Side-chain recognition between a nanobody and a dinoflagellate 10 kDa chaperonin

The starting design was a nanobody (VHH) of 122 residues that could not be placed with confidence anywhere on its target, the 10 kDa chaperonin of Dinophyceae. All structures described here were computed, and every verdict on binding is a prediction drawn from a modelled interface, not a measurement.

Target sequence: MQAFKKFLPLADRILVQKLKADKKSLGGILLPDSAKSEMNQATVFAVGMGRRNQKGDLLTMGTKVGDVVVIPRYGGTEIKLDGEEYQIYRDEDIVGIIREE

Starting nanobody: QVQLVESGGGLVQAGGSLRLSCAASGLTLSRKALGWFRQAPGKEREFVAAIISRIYTLYADSVKGRFTISRDNSKNTQYLQMNSLKPEDTAVYYCAALALGSRNLFDGEYYWGQGTQVTVSS

Folding the sequences together gives this model.
């Protein structure tokens, strides 16, 4: 749980954890047509300070800790922290943020 | 001014239940990482439960299956339902919310409540 406490993503990178692939047990139902956003969802655990533009301005991060995001189909870096699998993406490559409202 | 106010603590016999509440003012709990921690006398504060996101909830091994964390956004309140209580659950329970702008779940700035005492008699 606390393995990422010391991890600081650089630039606009974010540390996320994907919704696990064996989460087919939502009510015990297999959902094959769900090559769907739920399989591409992740929770944000840490965010960097942001990247700078050509002028040197620090660009505001689009994501924050606790967000549920849709990650791109490709890319991302797998990392293991304290026995748990995490993924690193760039903020600018995140497809979107899923809102509850 | 941000405040987190816990309530619902008290004395209960082993095997009993309590529901802790944590009402927030001055900040909105929706879409924030939330949690409960506890501290027994002479021990370090320990993690109990957290809502990291809508799809990610965590529990300490010692409370799994017995405790349930939840959030009611309309009341800006988080809850900890504690069932099958044991004497080792005796502690001061603190609610916590991650401050806006924090960049890391555990190395970030948190708002803390003042705590509520839970005492489980055998």
């Amino acid at each position: 749980m606390q393995a990422f406490k010391k991890f600081l993503p650089l630039a606009d990178r974010i540390l996320v954890q994907k919704l696990k692939a064996d989460k087919k047990s939502l009510g015990g139902i297999l959902l094959p047509d769900s090559a769907k956003s739920e399989m591409n969802q992740a929770t944000v655990f840490a965010v960097g300070m942001g990247r700078r533009n050509q002028k040197g301005d620090l660009l505001t991060m689009g994501t924050k800790v606790g967000d549920v995001v849709v990650i791109p189909r490709y890319g991302g870096t797998e990392i293991k922290l304290d026995g748990e699998e995490y993924q690193i993406y760039r903020d600018e490559d995140i497809v979107g943020i899923i809102r509850e409202e | 001014q941000v405040q987190l106010v816990e309530s619902g603590g008290g004395l209960v016999q082993a095997g009993g239940s309590l529901r802790l509440s944590c009402a927030a003012s001055g900040l909105t709990l929706s879409r924030k990482a939330l949690g409960w921690f506890r501290q027994a006398p002479g021990k370090e504060r320990e993690f109990v439960a957290a809502i990291i996101s809508r799809i990610y909830t965590l529990y300490a091994d010692s409370v799994k299956g017995r405790f349930t964390i939840s959030r009611d956004n309309s009341k800006n309140t988080q809850y900890l339902q504690m069932n099958s209580l044991k004497p080792e659950d005796t502690a001061v329970y603190y609610c916590a919310a991650l401050a806006l702008g924090s960049r890391n779940l555990f190395d970030g700035e948190y708002y803390w409540g003042q705590g509520t005492q839970v005492t489980v008699s055998s």

Residues are numbered sequentially along each chain, not by an antibody scheme. Each variant was made from the best design so far, called the parent, and compared with it.

1. Ser53 to Gly in CDR2 of the binder, together with Leu105 to Phe in CDR3, gave a poorer predicted binder. Neither parent nor variant had a dependable pose, so the loss could not be traced to a contact or assigned to either substitution.

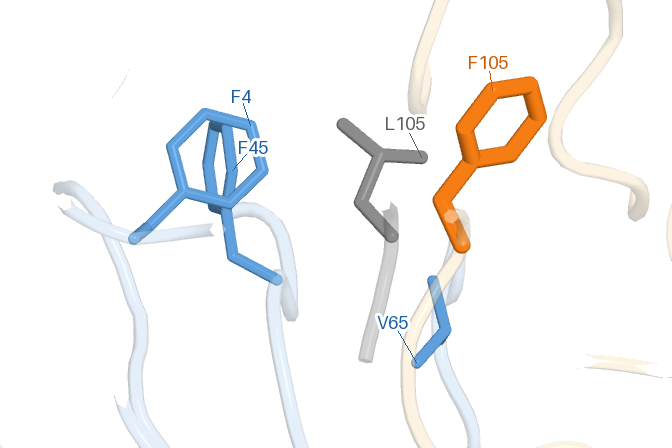
Leu105 to Phe is shown with the old side chain in gray, the new one in orange, and target Phe4, Phe45 and Val65 in blue. The close-ups each come from a single predicted structure, whose polar contacts are dashed; the text follows the consensus of the predictions, so the two can differ.

2. Ile52 to Tyr in CDR2 lowered the predicted affinity. A branched aliphatic side chain gave way to a larger phenolic ring, but with the nanobody's placement still uncertain, the model offered no structural explanation.

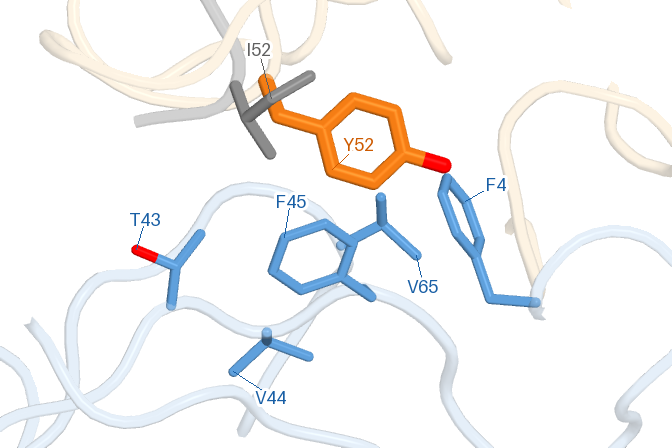
Ile52 to Tyr is shown with target Phe4, Thr43, Val44, Phe45 and Val65.

3. With Ile52 to Asp and Ser53 to Leu, neighbours in CDR2, the predicted affinity was lower. The pair put a charge at a hydrophobic position and a hydrocarbon at a polar one. No reliable pose emerged to show which mattered, and the starting design remained the parent.

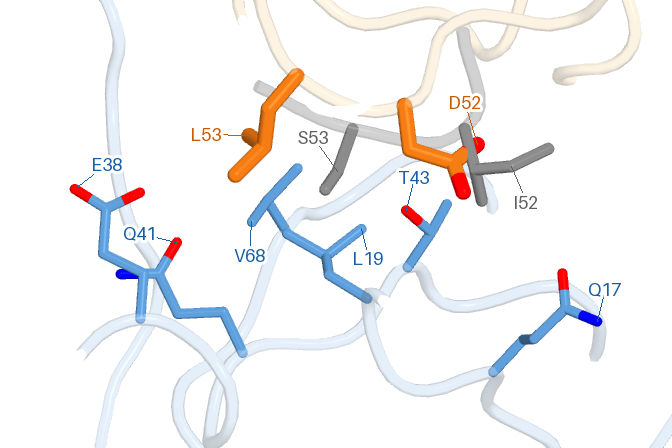
Ser53 to Leu and Ile52 to Asp are shown with the old binder laid onto the new pose, near target Gln17, Leu19, Glu38, Gln41, Thr43 and Val68.

4. Tyr56 to His in CDR2 produced a better predicted binder. The nanobody now took up a defined position, in which His56 lay against the target's strand residues Gln17, Thr43 and Phe45. It formed hydrogen bonds to target Gln17 and Thr43 and to the backbone of target Lys18. Imidazole is smaller than the ring of tyrosine and can both donate and accept hydrogen bonds, which probably suited this partly polar patch. The variant became the parent.

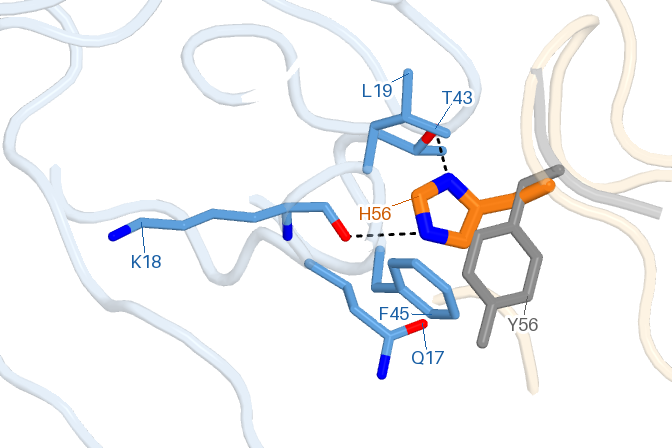
Tyr56 to His is shown among target Gln17, Lys18, Leu19, Thr43 and Phe45.

5. Arg54 to Ser in CDR2 and Leu98 to Ile in CDR3 left the predicted affinity about the same. Arg54 had rested against target Val68 and Glu100; serine gave up the valine but stayed in touch with the glutamate and hydrogen-bonded to it. Binder Ile98 met target Val65 just as leucine had, and binder Phe106 gained contact with target Tyr86. The exchanges appeared to balance, and neither substitution was kept.

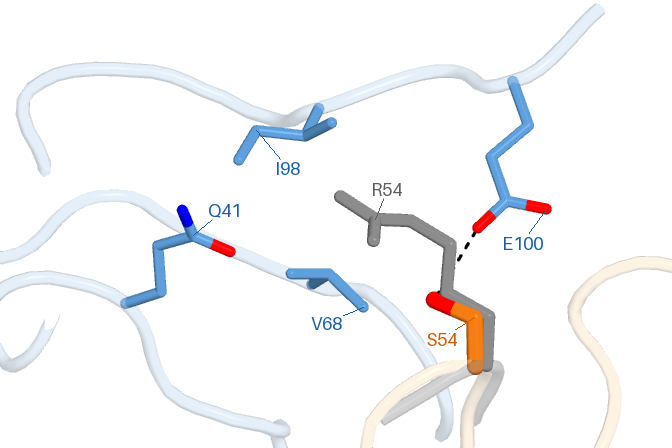
Arg54 to Ser is shown with target Gln41, Val68, Ile98 and Glu100.

6. Changing the same binder residue alone, Arg54 to Gly, made a poorer predicted binder. Glycine held no steady contact where arginine had reached target Val68 and Glu100. The pose shifted, and although some contacts formed elsewhere, binder Ser53 lost its hydrogen bond to target Thr43 and bonded to the backbone of target Gly66 instead. Since serine had been tolerated, the likely cost was the absence of any side chain to meet the target, or the added flexibility of the loop.

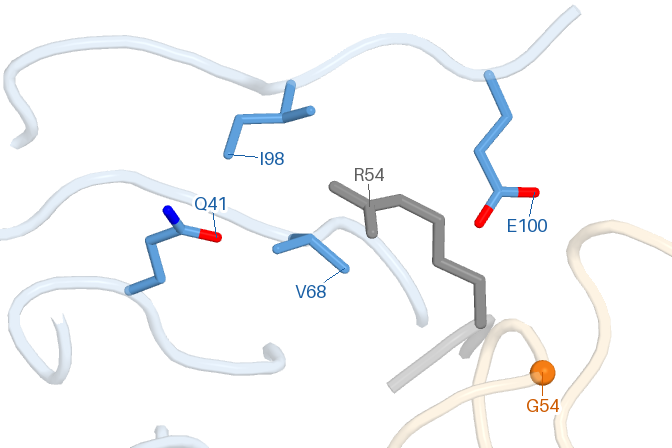
Arg54 to Gly is shown with target Gln41, Val68, Ile98 and Glu100.

7. Arg103 to Ile in CDR3 resulted in lower predicted affinity. The main-chain hydrogen bond and the contact with target Val47 survived, but isoleucine did not reach target Met49 as arginine had. Binder Arg31 moved away from the like charge of target Arg99 and touched target Glu100, which evidently did not compensate. The shorter reach may have contributed, as may a β-branched, nonpolar side chain at a position that had held a polar one.

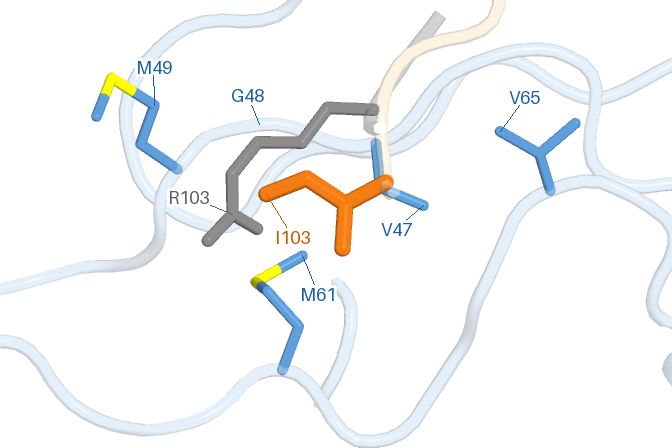
Arg103 to Ile is shown beside target Val47, Gly48, Met49, Met61 and Val65.

8. The variant carrying Ile52 to Val and Arg103 to Asn was about as good a predicted binder as the parent. Val52 preserved the contacts with target Thr43 and Phe45, while Asn103 kept the main-chain bond to target Val47 and lost target Met49. Elsewhere, binder Leu58 gained target Phe45 and binder Phe106 gained target Leu15 and Tyr86, whereas binder Ile55 left target Ala42 and His56 lost its bond to the target backbone. Losing Met49 was thus not always accompanied by a penalty. Asparagine may have suited the position better than isoleucine, or the valine may have offset a loss. The parent was retained.

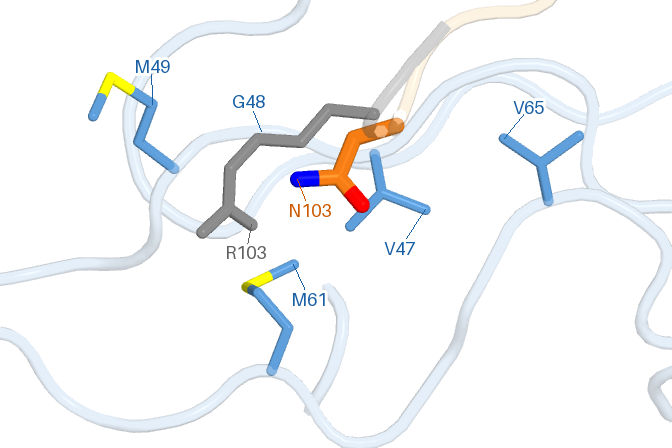
Arg103 to Asn is shown beside target Val47, Gly48, Met49, Met61 and Val65.

9. Ile52 to Glu and Ile55 to Tyr, both in CDR2, gave a far poorer predicted binder. In the parent, Ile52 had covered target Thr43 and Phe45, and Ile55 had nestled among target Leu19, Gln41, Ala42 and Val68. The variant could no longer be placed reliably. Burying a carboxylate is costly, and a tyrosine may have been too large for the space around position 55, so either substitution could have been responsible.

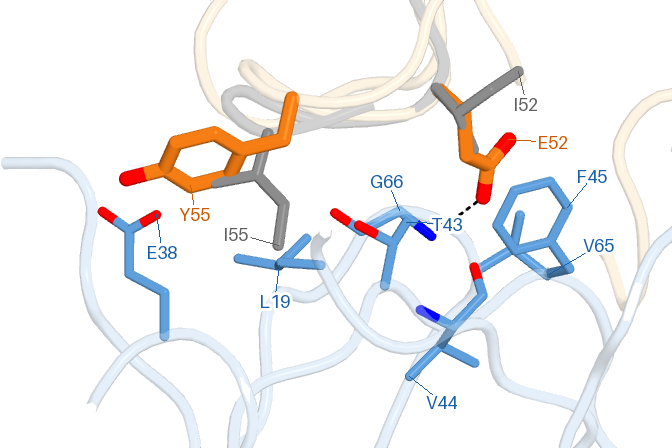
Ile52 to Glu and Ile55 to Tyr are shown with target residues including Leu19, Glu38, Thr43, Phe45 and Val65.

10. After Ser30 to Asn in CDR1 and Leu105 to Ile in CDR3, the predicted affinity was essentially unchanged. Ser30 had hydrogen-bonded to target Glu101, whereas asparagine only grazed target Glu100. Ile105 stayed against target Phe4 and Val65 but lost leucine's contact and main-chain hydrogen bond with target Phe45. The contacts did not explain why these losses cost so little. The variant was not carried forward.

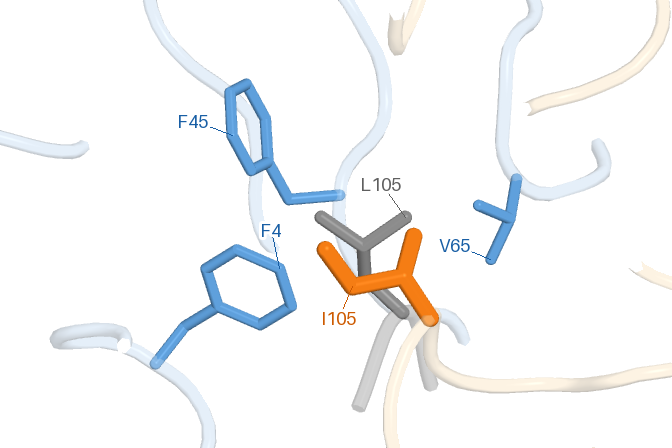
Leu105 to Ile is shown with target Phe4, Phe45 and Val65.

11. Ile55 to Asp combined with Leu105 to Glu made the predicted affinity much lower. Both original side chains had lain on largely nonpolar surfaces, Ile55 by target Leu19, Ala42 and Val68, and Leu105 by target Phe4, Phe45 and Val65. With the acids in place, the defined pose disappeared. These surfaces probably offered a carboxylate too little in return for the water it would shed, although the separate effects were not resolved.

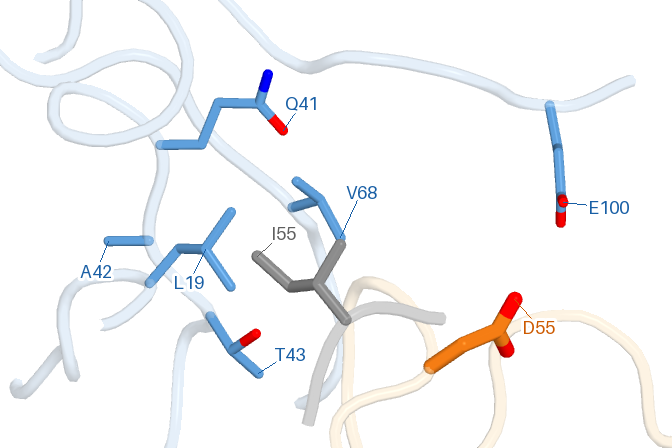
Ile55 to Asp is shown with the variant laid onto the earlier design's pose, near target Leu19, Gln41, Ala42, Thr43, Val68 and Glu100.

12. Lys32 to Pro in CDR1 and Leu105 to Phe in CDR3 raised the predicted affinity. Binder position 32 had no steady contact before or after. Phe105 gave up target Val65 but lay against target Phe4 and Phe45, keeping the main-chain bond to the latter. The pose shifted and brought in the binder's framework, with Phe37 and Phe47 meeting target Phe4 and Glu44 meeting target Gln2. Binder Arg31 drew away from target Arg99, while binder Ile55 lost target Ala42 and His56 its bond to the target backbone. An aromatic cluster around target Phe4 was a plausible source of the gain, but proline could also have helped by stiffening CDR1. Both substitutions passed into the new parent.

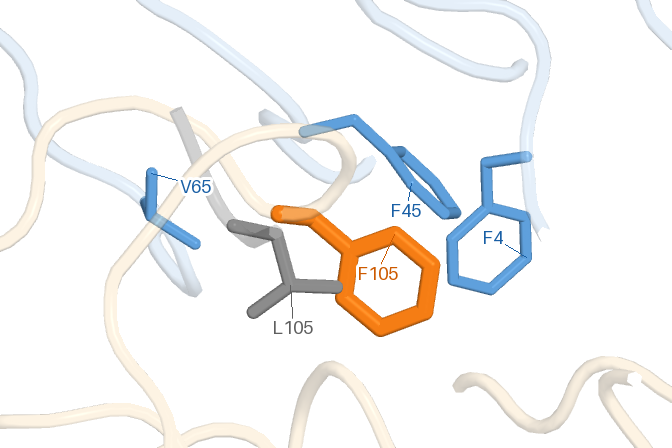
Leu105 to Phe is shown with target Phe4, Phe45 and Val65.

13. Phe105 to Tyr yielded a poorer predicted binder. The main-chain bond to target Phe45 remained, but the ring no longer rested on target Phe4 or Phe45. As the pose moved, binder Arg54 lost its salt bridge to target Glu100, and binder Glu44 and His56 parted from target Gln2 and Leu19, respectively. The only chemical difference was a hydroxyl, which suggested that this hydrophobic site had no room or no partner for it.

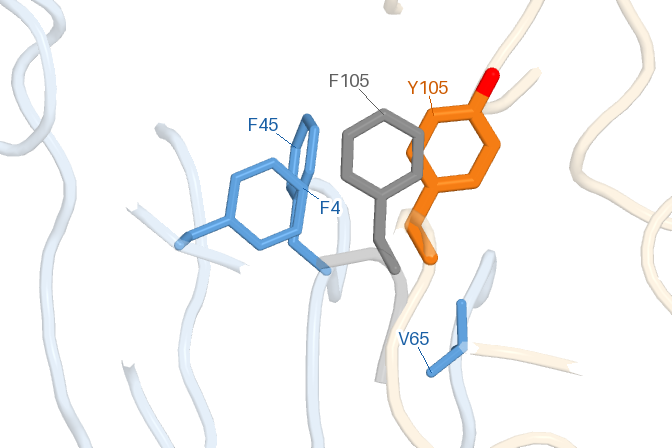
Phe105 to Tyr is shown with target Phe4, Phe45 and Val65.

14. With Asn104 to Trp in CDR3, the predicted affinity was lower. Asparagine had touched target Ala46 and hydrogen-bonded to the backbone of target Phe7. Tryptophan lost that bond while spreading over target Phe4, Lys6, Leu15, Phe45 and Ala46. The nanobody shifted, gaining contacts through Ile55 and His56 but separating its Phe37, Glu44 and Leu58 from target Phe4, Gln2 and Glu84, respectively. The indole's broader reach apparently did not repay the lost hydrogen bond and the disturbed fit.

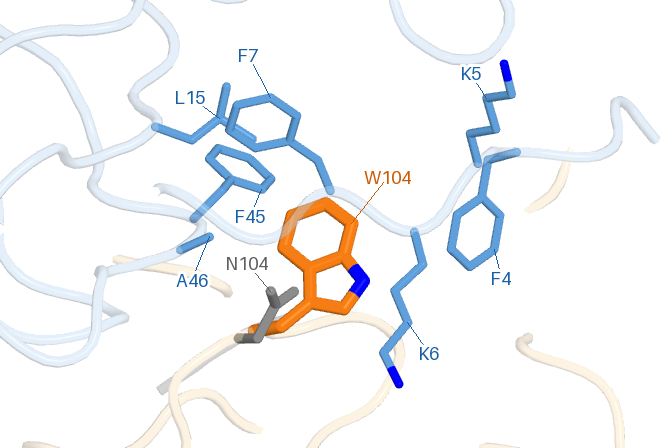
Asn104 to Trp is shown with target residues including Phe4, Lys6, Phe7, Leu15, Phe45 and Ala46.

15. Arg54 to Pro made no appreciable difference to the predicted affinity. The salt bridge to target Glu100 was lost, but proline still leaned on that residue, and binder Pro32 came into contact with target Val65. Taken with the serine and glycine variants, this suggested that touching Glu100 mattered more than pairing with its charge. The parent kept its arginine.

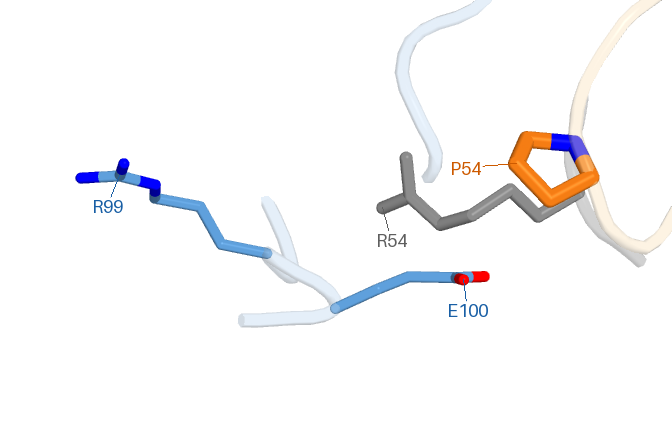
Arg54 to Pro is shown next to target Arg99 and Glu100.

16. Ile52 to Val together with Ser53 to Gly gave a better predicted binder. Valine maintained the contacts with target Thr43 and Phe45, whereas glycine surrendered serine's hydrogen bond to Thr43 and merely brushed target Gly66. Binder Pro32 gained target Val65, but binder Ile55 lost target Leu19 and Val68, and binder Glu44 its packing against target Gln2. These contacts did not account for the gain, though the smaller residues may have let CDR2 settle with less strain. Each substitution had appeared earlier in a variant that brought no improvement, so their value may have depended on context. This variant became the parent.

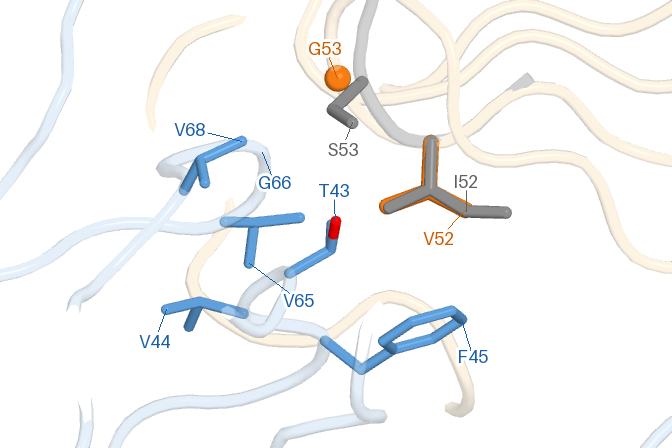
Ile52 to Val and Ser53 to Gly are shown with target Thr43, Val44, Phe45, Val65, Gly66 and Val68.

17. Phe105 to Met and Phe106 to Glu in CDR3 led to far lower predicted affinity. Both rings had engaged target Phe4 and Phe45, and Phe106 had also reached target Leu15, Leu81 and Tyr86. Without them, no trustworthy pose remained. A charge directed into that hydrophobic patch was a likely cause, but the methionine's share could not be separated from it.

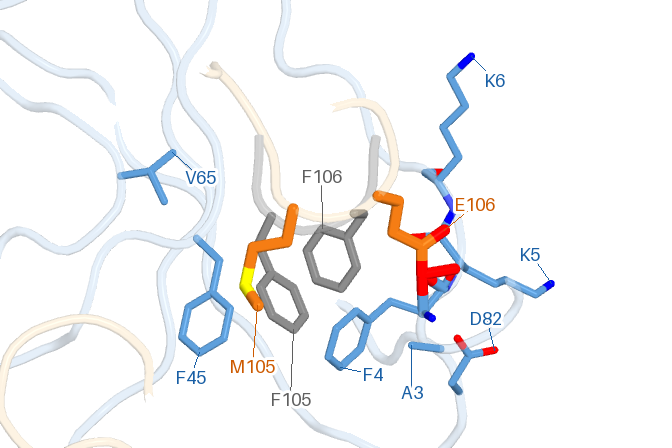
Phe106 to Glu and Phe105 to Met are shown with target residues including Phe4, Lys6, Phe45, Val65 and Asp82.

18. The variant with Phe105 to Leu and Phe106 to Leu was a much poorer predicted binder. Leu105 retained the contacts with target Phe4 and Phe45, including the main-chain bond. Leu106 still touched target Phe4 and Leu15 but fell short of Phe45, Leu81 and Tyr86. The lost contacts pointed to binder position 106, although it was never changed alone. Hydrophobic character by itself seemed unable to replace the size and flat faces of the paired rings, and the parent stood.

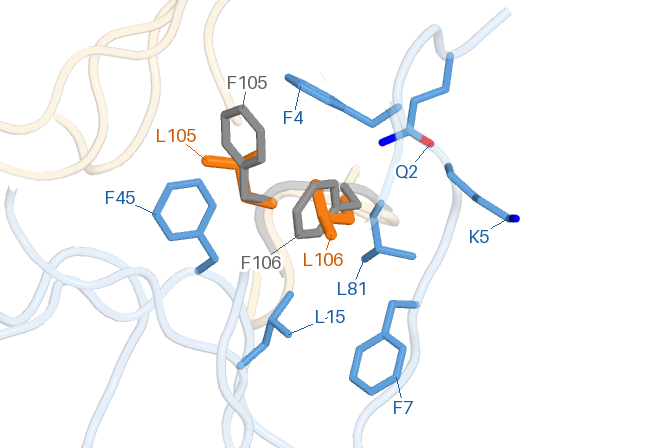
Phe106 to Leu and Phe105 to Leu are shown with target residues including Phe4, Phe7, Leu15, Phe45 and Leu81.

The best design overall was variant 16, which carried Lys32 to Pro, Ile52 to Val, Ser53 to Gly, Tyr56 to His and Leu105 to Phe. Its predicted affinity was far higher than that of the starting design, and its interface was modelled with moderate confidence.

Final nanobody: QVQLVESGGGLVQAGGSLRLSCAASGLTLSRPALGWFRQAPGKEREFVAAIVGRIHTLYADSVKGRFTISRDNSKNTQYLQMNSLKPEDTAVYYCAALALGSRNFFDGEYYWGQGTQVTVSS

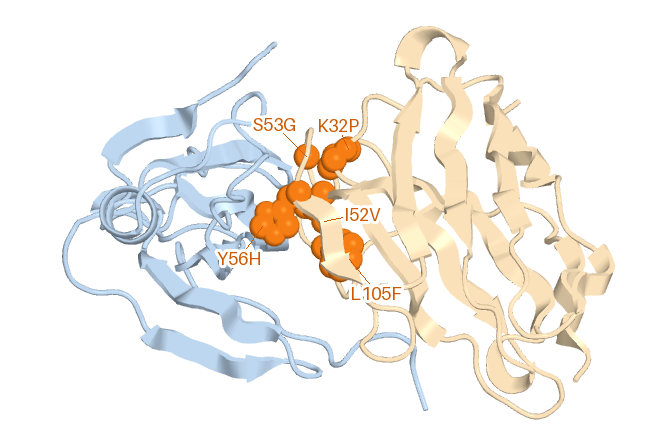
The whole final complex is shown with the target in pale blue, the binder in pale orange, and the side chains that differ from the start as orange spheres.

The predictions favored a binder that covered the target's hydrophobic surface around Phe4 and Phe45 with aromatic rings. Phenylalanines at binder positions 105 and 106 did this, the latter extending to target Leu15, Leu81 and Tyr86, with support from framework Phe37 and Phe47. In CDR2 the preference was for histidine at 56, hydrogen-bonded to target Gln17 and Thr43, for a compact aliphatic residue at 52 paired with glycine at 53, and for a side chain at 54 able to touch target Glu100, whether charged or not. In CDR3, Asn104 and a polar residue at 103 tied the loop to the target backbone at Phe7 and Val47. Salt bridges from binder Lys64 to target Glu84 and from binder Asp107 to target Lys6 were also modelled, but were never tested by substitution.

The predictions disfavored variants that put acids at the binder's hydrophobic positions 52, 55, 105 or 106, although each acid came with another change. They also went against glycine at 54, isoleucine at 103, tryptophan at 104, a hydroxyl on the ring at 105, and leucines in place of both CDR3 phenylalanines.